# Designing a minibinder against a bacterial DNA methyltransferase domain protein

The target was a bacterial protein annotated as containing an N6 adenine-specific DNA methyltransferase N-terminal domain, and the sequence used may be just one domain of it. The site lay mostly on helices, with aromatic, aliphatic and charged side chains, and took in a neighbouring loop.

Target sequence: MATANLGFEEKLWKMADKLRGSMDSGEYKNVVLGLLFLKYVSDAFEEKYAALKEDEWADEEDRDEYVAENIFFVPKKARWSFIKDNAKTPEIGQIIDAAMVAIEKENPSLVGVLPKSFSCLELDNM

The starting design was a 64-residue minibinder that met the site with two helices.

Starting sequence: DKYERYKRRFRELKEDLKQIIETLIEAKASGKYSEEELKRIRAKMVNKLQKKAMKYIDEYAADQ

The two are predicted to dock like this:
């Protein structure tokens, strides 16, 4: 039996703590919010994804299956398994930003709901 | 146990975020608020969440 993710929540705290020393405090606050949001969205998505995979008649990659239950669709590059596997890389900020953009693109109801403070990139002063 | 505290705090932050997103989606869908009002509501809720998250991270770091 694979080891349960008993320390999963602690791994998020560890990752956040390690990131503090590598970036400006303003960037850090945004990255933390982004990670929290991505984890939240991914957990709800993954629960439904697993249920759909057990249903021979369902397509777990069909966005409509999630929209019908008000669950945000998470595209592959925004899924938490991908994010956490890249959490120790210097590109984590870029990966989070790309994930947020991808989620918003697939979920129109989130347009205008996500503030820029969830994004880890503030290169535009528009 | 400190590990149970970390788990509880993470779950608390997730629930707070869920409430924020649901409230904002509902407020936007209601049509009752201008975009400027929605931005103000969002900023208040997000700033409160961010402050709590930073406090919990600081306390986690102090335990290490």
């Amino acid at each position: 039996m694979a080891t349960a993710n008993l320390g999963f929540e602690e791994k998020l705290w560890k990752m956040a703590d390690k990131l503090r020393g590598s970036m400006d405090s303003g960037e850090y606050k945004n990255v933390v919010l982004g990670l929290l949001f991505l984890k939240y969205v991914s957990d709800a998505f993954e629960e439904k994804y697993a249920a759909l995979k057990e249903d021979e008649w369902a397509d777990e990659e069909d966005r409509d299956e999630y929209v019908a239950e008000n669950i945000f669709f998470v595209p592959k590059k925004a899924r938490w398994s991908f994010i956490k596997d890249n959490a120790k890389t210097p590109e984590i900020g870029q990966i989070i930003d790309a994930a947020m953009v991808a989620i918003e693109k697939e979920n129109p109801s989130l347009v205008g709901v996500l503030p820029k403070s969830f994004s880890c990139l503030e290169l535009d002063n528009m | 146990d400190k590990y149970e505290r970390y788990k509880r705090r993470f779950r608390e932050l997730k629930e707070d975020l869920k409430q924020i997103i649901e409230t904002l989606i509902e407020a936007k869908a209601s049509g009752k608020y201008s975009e400027e009002e929605l931005k103000r509501i969002r900023a208040k809720m997000v700033n409160k969440l961010q402050k709590k998250a930073m406090k919990y991270i600081d306390e986690y770091a102090a335990d290490q």

Each round made one or more substitutions in the incumbent, the best design so far. Every structure and binding effect described here was predicted by computation, not measured.

Round 1. Changing Arg42 to Phe and Asp58 to Tyr, both in the binder's second helix, seemed to hurt predicted binding. Arg42 had hydrogen-bonded to the backbone of target Gly112 and rested against Pro115. Phe kept the proline contact and reached target Phe118, but its side chain could not make the hydrogen bond. Asp58 had formed a salt bridge with target Arg20, whereas Tyr found no lasting partner. Either lost polar interaction could have been responsible, and the starting design remained the incumbent.

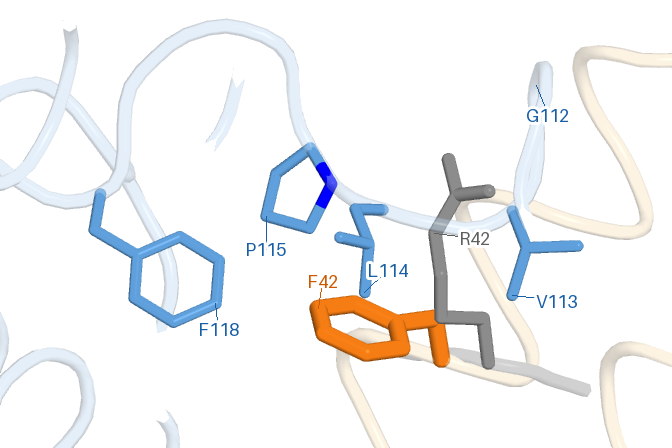
Arg42 to Phe, with the old side chain in gray, the new one in orange, and target residues including Gly112, Pro115 and Phe118 in blue. Dashes in these pictures mark polar contacts in a single prediction; the text goes by what most predictions agree on, which may be fewer bonds.

Round 2. With Arg42 changed to Glu and Met54 to Phe, the modelled interaction was severely undermined. The binder could no longer be placed reliably, so there were no new contacts to read. Glu could not donate Arg42's hydrogen bond to the target's Gly112 backbone, and a rigid ring may have fitted poorly where Met54 had lain against target Tyr28 and Lys29. Neither substitution was kept.

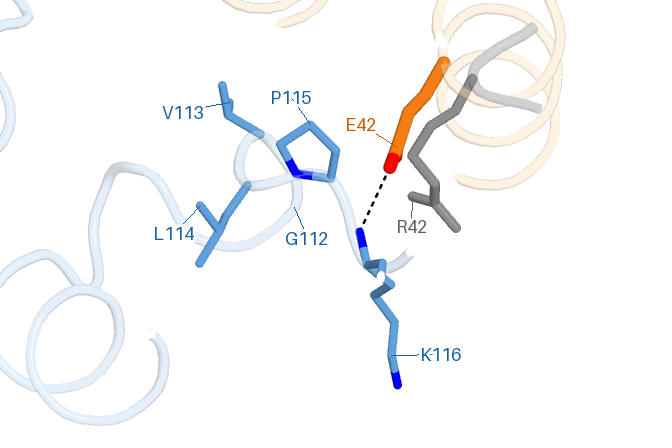
Arg42 to Glu, beside the target stretch from Gly112 to Lys116.

Round 3. On this prediction, Phe10 to Gln and Leu13 to Asn, in the first helix, would make binding much weaker. Phe10 had nestled among target Glu9, Leu12, Trp13 and Lys39, while Leu13 had touched target Trp13 and Leu36. With polar amides in their place, no dependable complex emerged, and the pair was dropped. Amides give up favorable interactions with water when buried, and this largely greasy patch probably offered little in return.

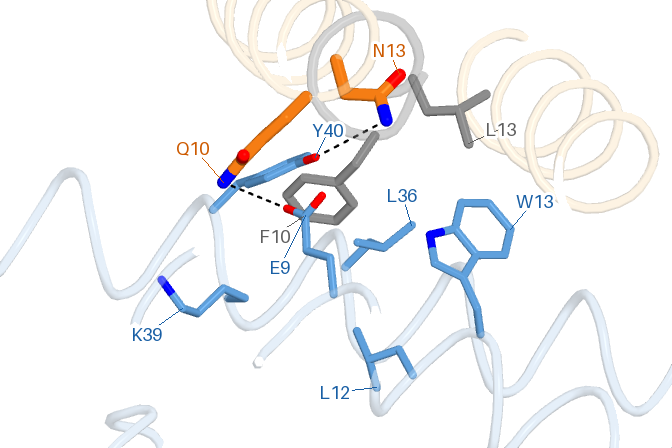
Phe10 to Gln and Leu13 to Asn, with target Glu9, Leu12, Trp13, Leu36 and Lys39.

Round 4. With Asp58 to Tyr and Ala61 to Gly installed near the end of the second helix, the design was expected to be an inferior binder. Tyr58 only grazed target Arg20, the former salt bridge partner, and position 61 stayed at the fringe near target Asp17. Both designs carrying Tyr58 had now fallen behind, suggesting that the charge pair mattered, although glycine could also have loosened the helix. The incumbent stood.

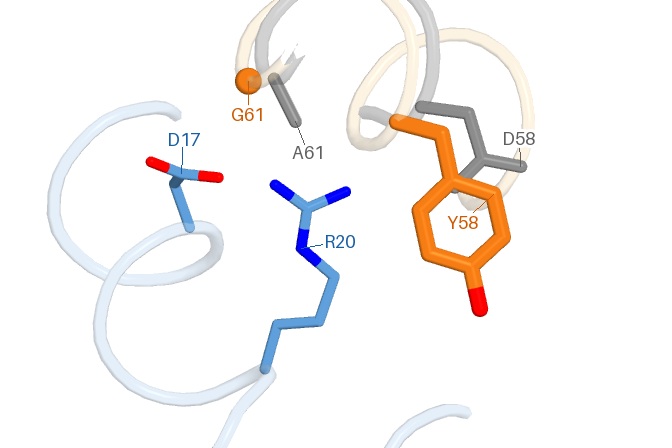
Asp58 to Tyr and Ala61 to Gly, near target Asp17 and Arg20.

Round 5. The Leu13 to Lys change seemed to hurt predicted binding badly. Leucine had sat against target Trp13 and Leu36, and with lysine the binder had no convincing position on the target. The likely reason was the cost of burying a charge between nonpolar side chains. This discarded variant agreed with round 3 and showed that a change at binder position 13 alone could upset the model.

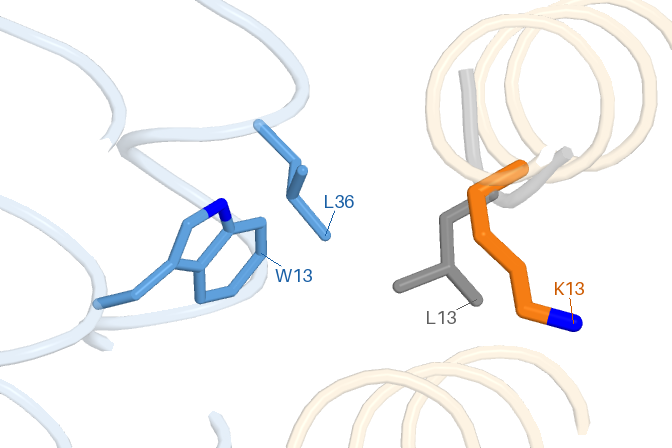
Leu13 to Lys, next to target Trp13 and Leu36.

Round 6. Owing to Arg9 to Met and Lys14 to Trp, both in the first helix, the computed interaction was greatly undermined. Arg9 had only brushed target Trp13, but Lys14 had made a salt bridge with target Asp43. Tryptophan removed that charge and added considerable bulk, a plausible source of trouble. The resulting complex was too uncertain to assign blame, and both substitutions were left behind.

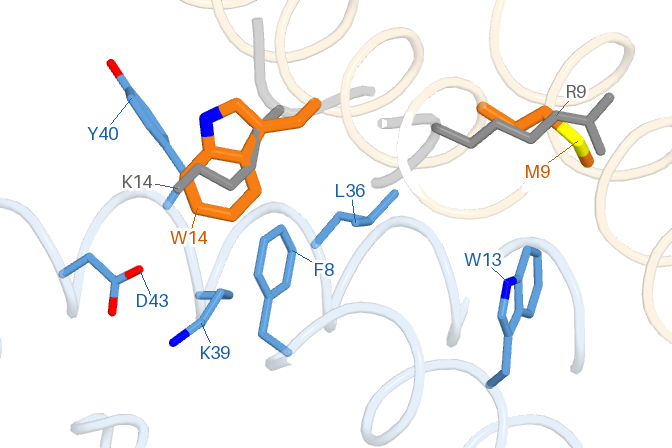
Lys14 to Trp and Arg9 to Met, with target residues including Trp13, Lys39, Tyr40 and Asp43.

Round 7. By this prediction, Tyr3 to Lys and Ile57 to Phe would leave binding about the same. In the second helix, Phe57 kept isoleucine's contacts with target Trp13, Ala16 and Val32, reached Leu12, and made a hydrogen bond from its backbone to target Arg20. In the first helix, Lys3 largely let go of target Glu10, and binder Leu13 lost touch with target Trp13. Gains and losses may have cancelled, or neither may have mattered much. The incumbent was retained.

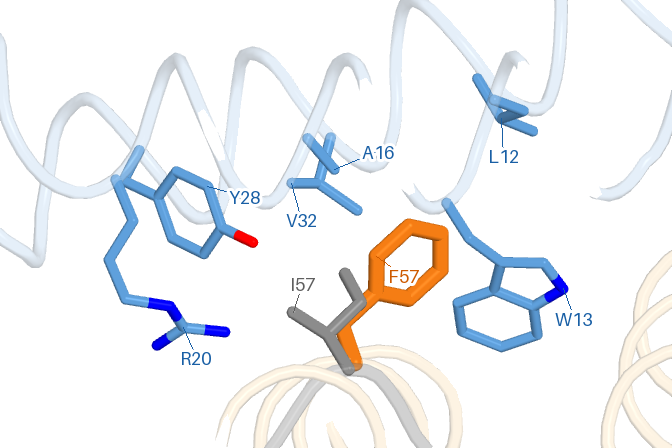
Ile57 to Phe, among target Leu12, Trp13, Ala16, Arg20 and Val32.

Round 8. With Tyr3 to Trp installed, the design was predicted to be a poorer binder. The new ring leaned on target Glu10 just as the old one had, so its extra size bought no new partner. Further along the helix, binder Leu13 lost its contact with target Trp13. That had also happened in round 7 with no net penalty, so the contacts did not fully explain the result. Tyr3 stayed.

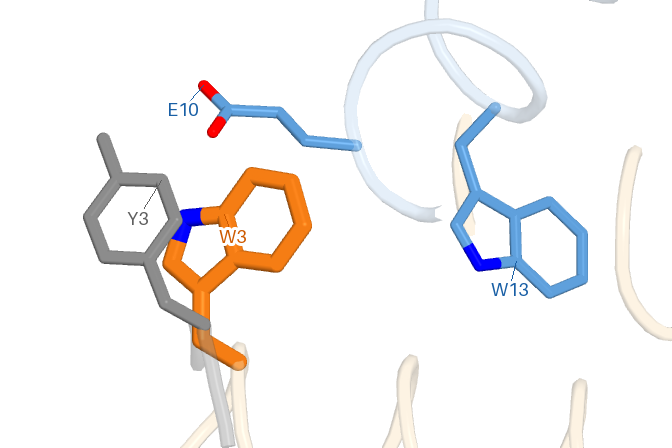
Tyr3 to Trp, beside target Glu10 and Trp13.

Round 9. Changing Leu49 to Tyr and Asp58 to Glu, in the second helix, appeared to do great harm to predicted binding. Leu49 had fitted against target Leu33 and Leu36, where a larger ring with a polar tip may have lacked room. Glu58 preserved the charge that had paired with target Arg20, but on a longer side chain. No trustworthy arrangement was found that could separate these effects, and the pair was set aside.

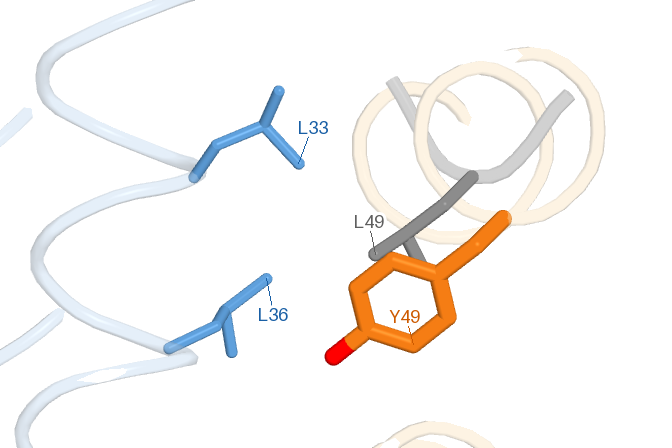
Leu49 to Tyr, with target Leu33 and Leu36.

Round 10. Due to Val46 to Tyr, in the second helix, the modelled interaction was greatly reinforced. Valine had reached only target Pro115. Tyrosine kept that contact, extended to target Leu33 and Leu114, and hydrogen-bonded to the backbone of Val113. It appeared to fill space between a target helix and the loop, with nonpolar neighbours for its ring and a partner for its hydroxyl. Elsewhere, binder Phe10, Lys14 and Arg42 gained packing against target Phe8, Tyr40 and Gly112, respectively. This design became the incumbent.

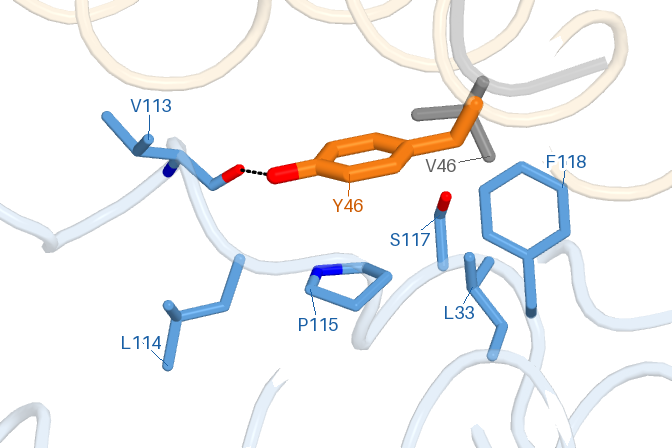
Val46 to Tyr, with target residues including Leu33, Val113, Leu114 and Pro115.

Round 11. On this prediction, Glu35 to Lys would make binding essentially no different. Neither side chain held a persistent contact with the target, which probably explained why reversing the charge mattered so little. Binder Phe10 lost its contact with target Phe8 at no evident cost. The substitution was not adopted.

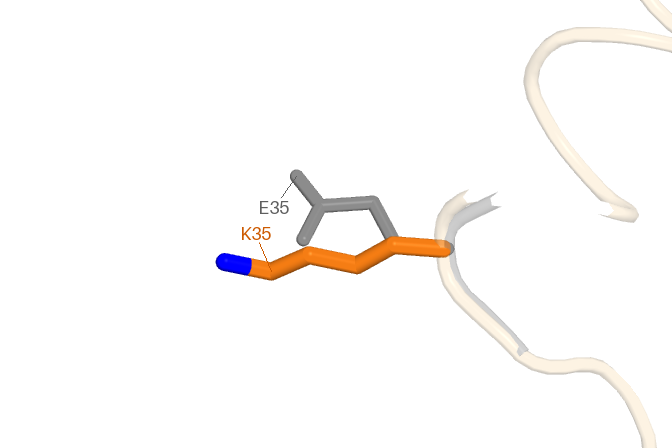
Glu35 to Lys, with no target residue near enough to be drawn.

Round 12. With Lys7 to Arg and Phe10 to Tyr installed in the first helix, the design was expected to be a superior binder. Arg7 stayed against target Glu9 but gave up Leu6. Tyr10 retained target Glu9, Leu12, Trp13, Leu36 and Lys39, though not Phe8, and binder Tyr6 picked up target Glu10. These shifts did not readily explain the gain. A hydroxyl may have suited the charged rim around the ring, but neither substitution was tested alone. Both joined Tyr46 in the new incumbent.

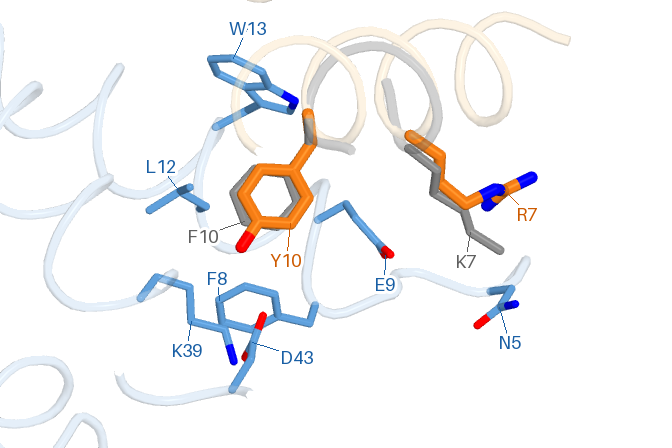
Phe10 to Tyr and Lys7 to Arg, with target residues including Glu9, Leu12, Trp13 and Lys39.

Round 13. Changing Gln50 to Met and Lys51 to Asn, in the second helix, seemed to do next to nothing to predicted binding. Gln50 had hydrogen-bonded to target Asn30 and the backbone of Lys29. Methionine instead lay against target Tyr28, Lys29, Val32 and Leu33, while binder Leu49 and Met54 lost target Leu36 and Lys29, respectively. Position 51 stayed out of the interface. Packing seemed to have replaced hydrogen bonding in a roughly even trade, and the incumbent held.

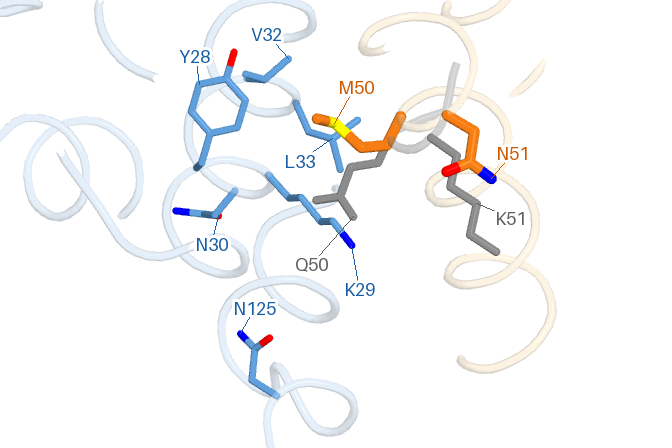
Gln50 to Met and Lys51 to Asn, near target Tyr28, Lys29, Asn30, Val32 and Leu33.

Round 14. After Lys44 was changed to Glu, the computed interaction was essentially undisturbed. Although this position belonged to the second helix, neither residue engaged the target in a sustained way. As in round 11, a charge reversal away from the contact face appeared to be tolerated, and it was not carried forward.

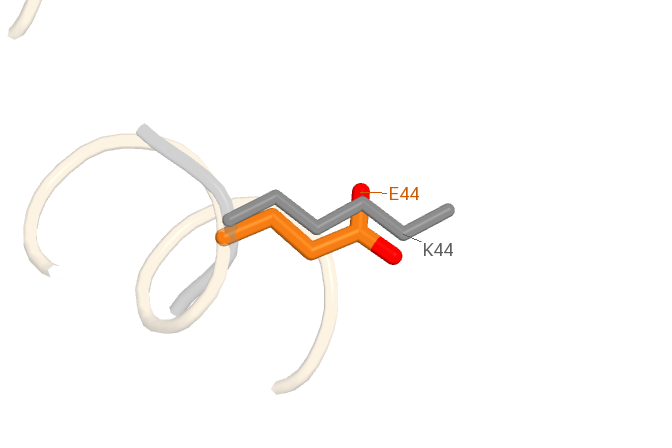
Lys44 to Glu, with no target residue within drawing range.

Round 15. According to the prediction, Gln50 to Asn and Met54 to Phe would make binding far weaker. The shorter Asn50 kept the hydrogen bond to the target's Lys29 backbone and touched Leu33, but lost the bond to Asn30. Phe54 met target Tyr28, Lys29 and Val32, as methionine had. The contacts did not account for so large a drop, especially since round 13 had given up the Asn30 bond harmlessly. Phe54 had also featured in round 2, making its rigid ring a suspect, though it was never tried alone. The pair was rejected.

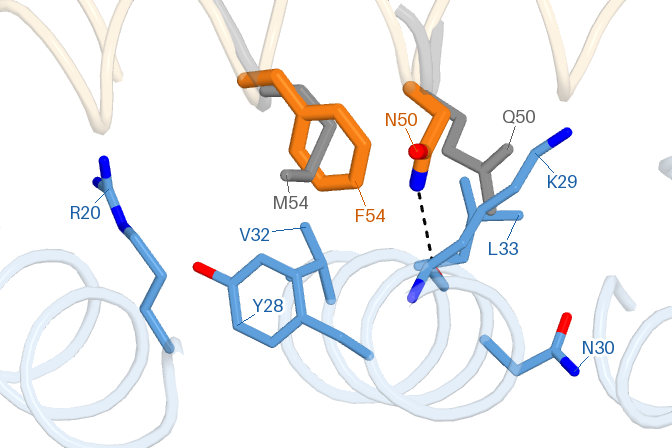
Met54 to Phe and Gln50 to Asn, with target residues including Tyr28, Lys29, Asn30 and Val32.

Round 16. With Ala43 to Ser installed in the second helix, the design was predicted to be a roughly equivalent binder. Neither small side chain had a regular partner on the target. Binder Tyr6 and Tyr60 slipped off target Glu10, and binder Ile25 off target Phe72, suggesting some tolerance in those contacts. The incumbent was unchanged.

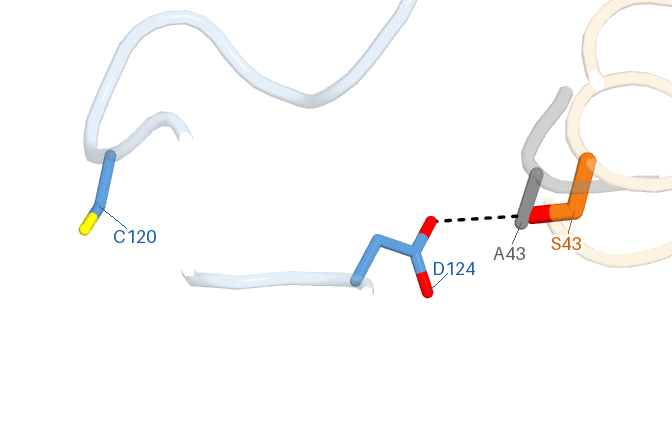
Ala43 to Ser, with target Cys120 and Asp124.

The best design overall came from round 12 and carried Lys7 to Arg, Phe10 to Tyr and Val46 to Tyr. It was predicted to bind far better than the starting design, with a confidently modelled interface.

Final sequence: DKYERYRRRYRELKEDLKQIIETLIEAKASGKYSEEELKRIRAKMYNKLQKKAMKYIDEYAADQ

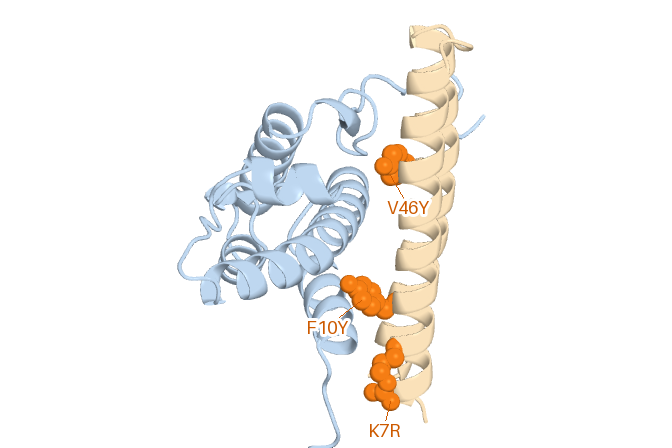
The whole final complex, with the target in pale blue, the binder in pale orange, and the substituted Arg7, Tyr10 and Tyr46 side chains as orange spheres.

The predictions favored a binder that covered the target's hydrophobic face, around Trp13, Leu33, Leu36, Phe37 and Tyr40. In the best design that meant an aromatic ring at binder position 10 and aliphatic side chains at 13, 17, 21, 49 and 57. The clearest preference was for tyrosine at 46, spanning helix and loop while hydrogen-bonding to the target backbone. Arg7 and Tyr10 were favored as a pair. Around this core, the predictions leaned toward keeping binder Arg42 for the target's Gly112 backbone, Asp58 for target Arg20, and a flexible Met54, although those positions were only ever changed alongside others. Position 50 accommodated either Gln or Met.

The predictions argued against lysine at binder position 13, polar amides at 10 and 13 together, and tryptophan at 3. Designs with new aromatic rings at 14, 42, 49, 54 or 58 also fared poorly, always in paired substitutions, while changes off the interface at 35, 43 and 44 made little difference. Added bulk seemed to pay best where the target offered room, nonpolar neighbours and a hydrogen-bond partner together.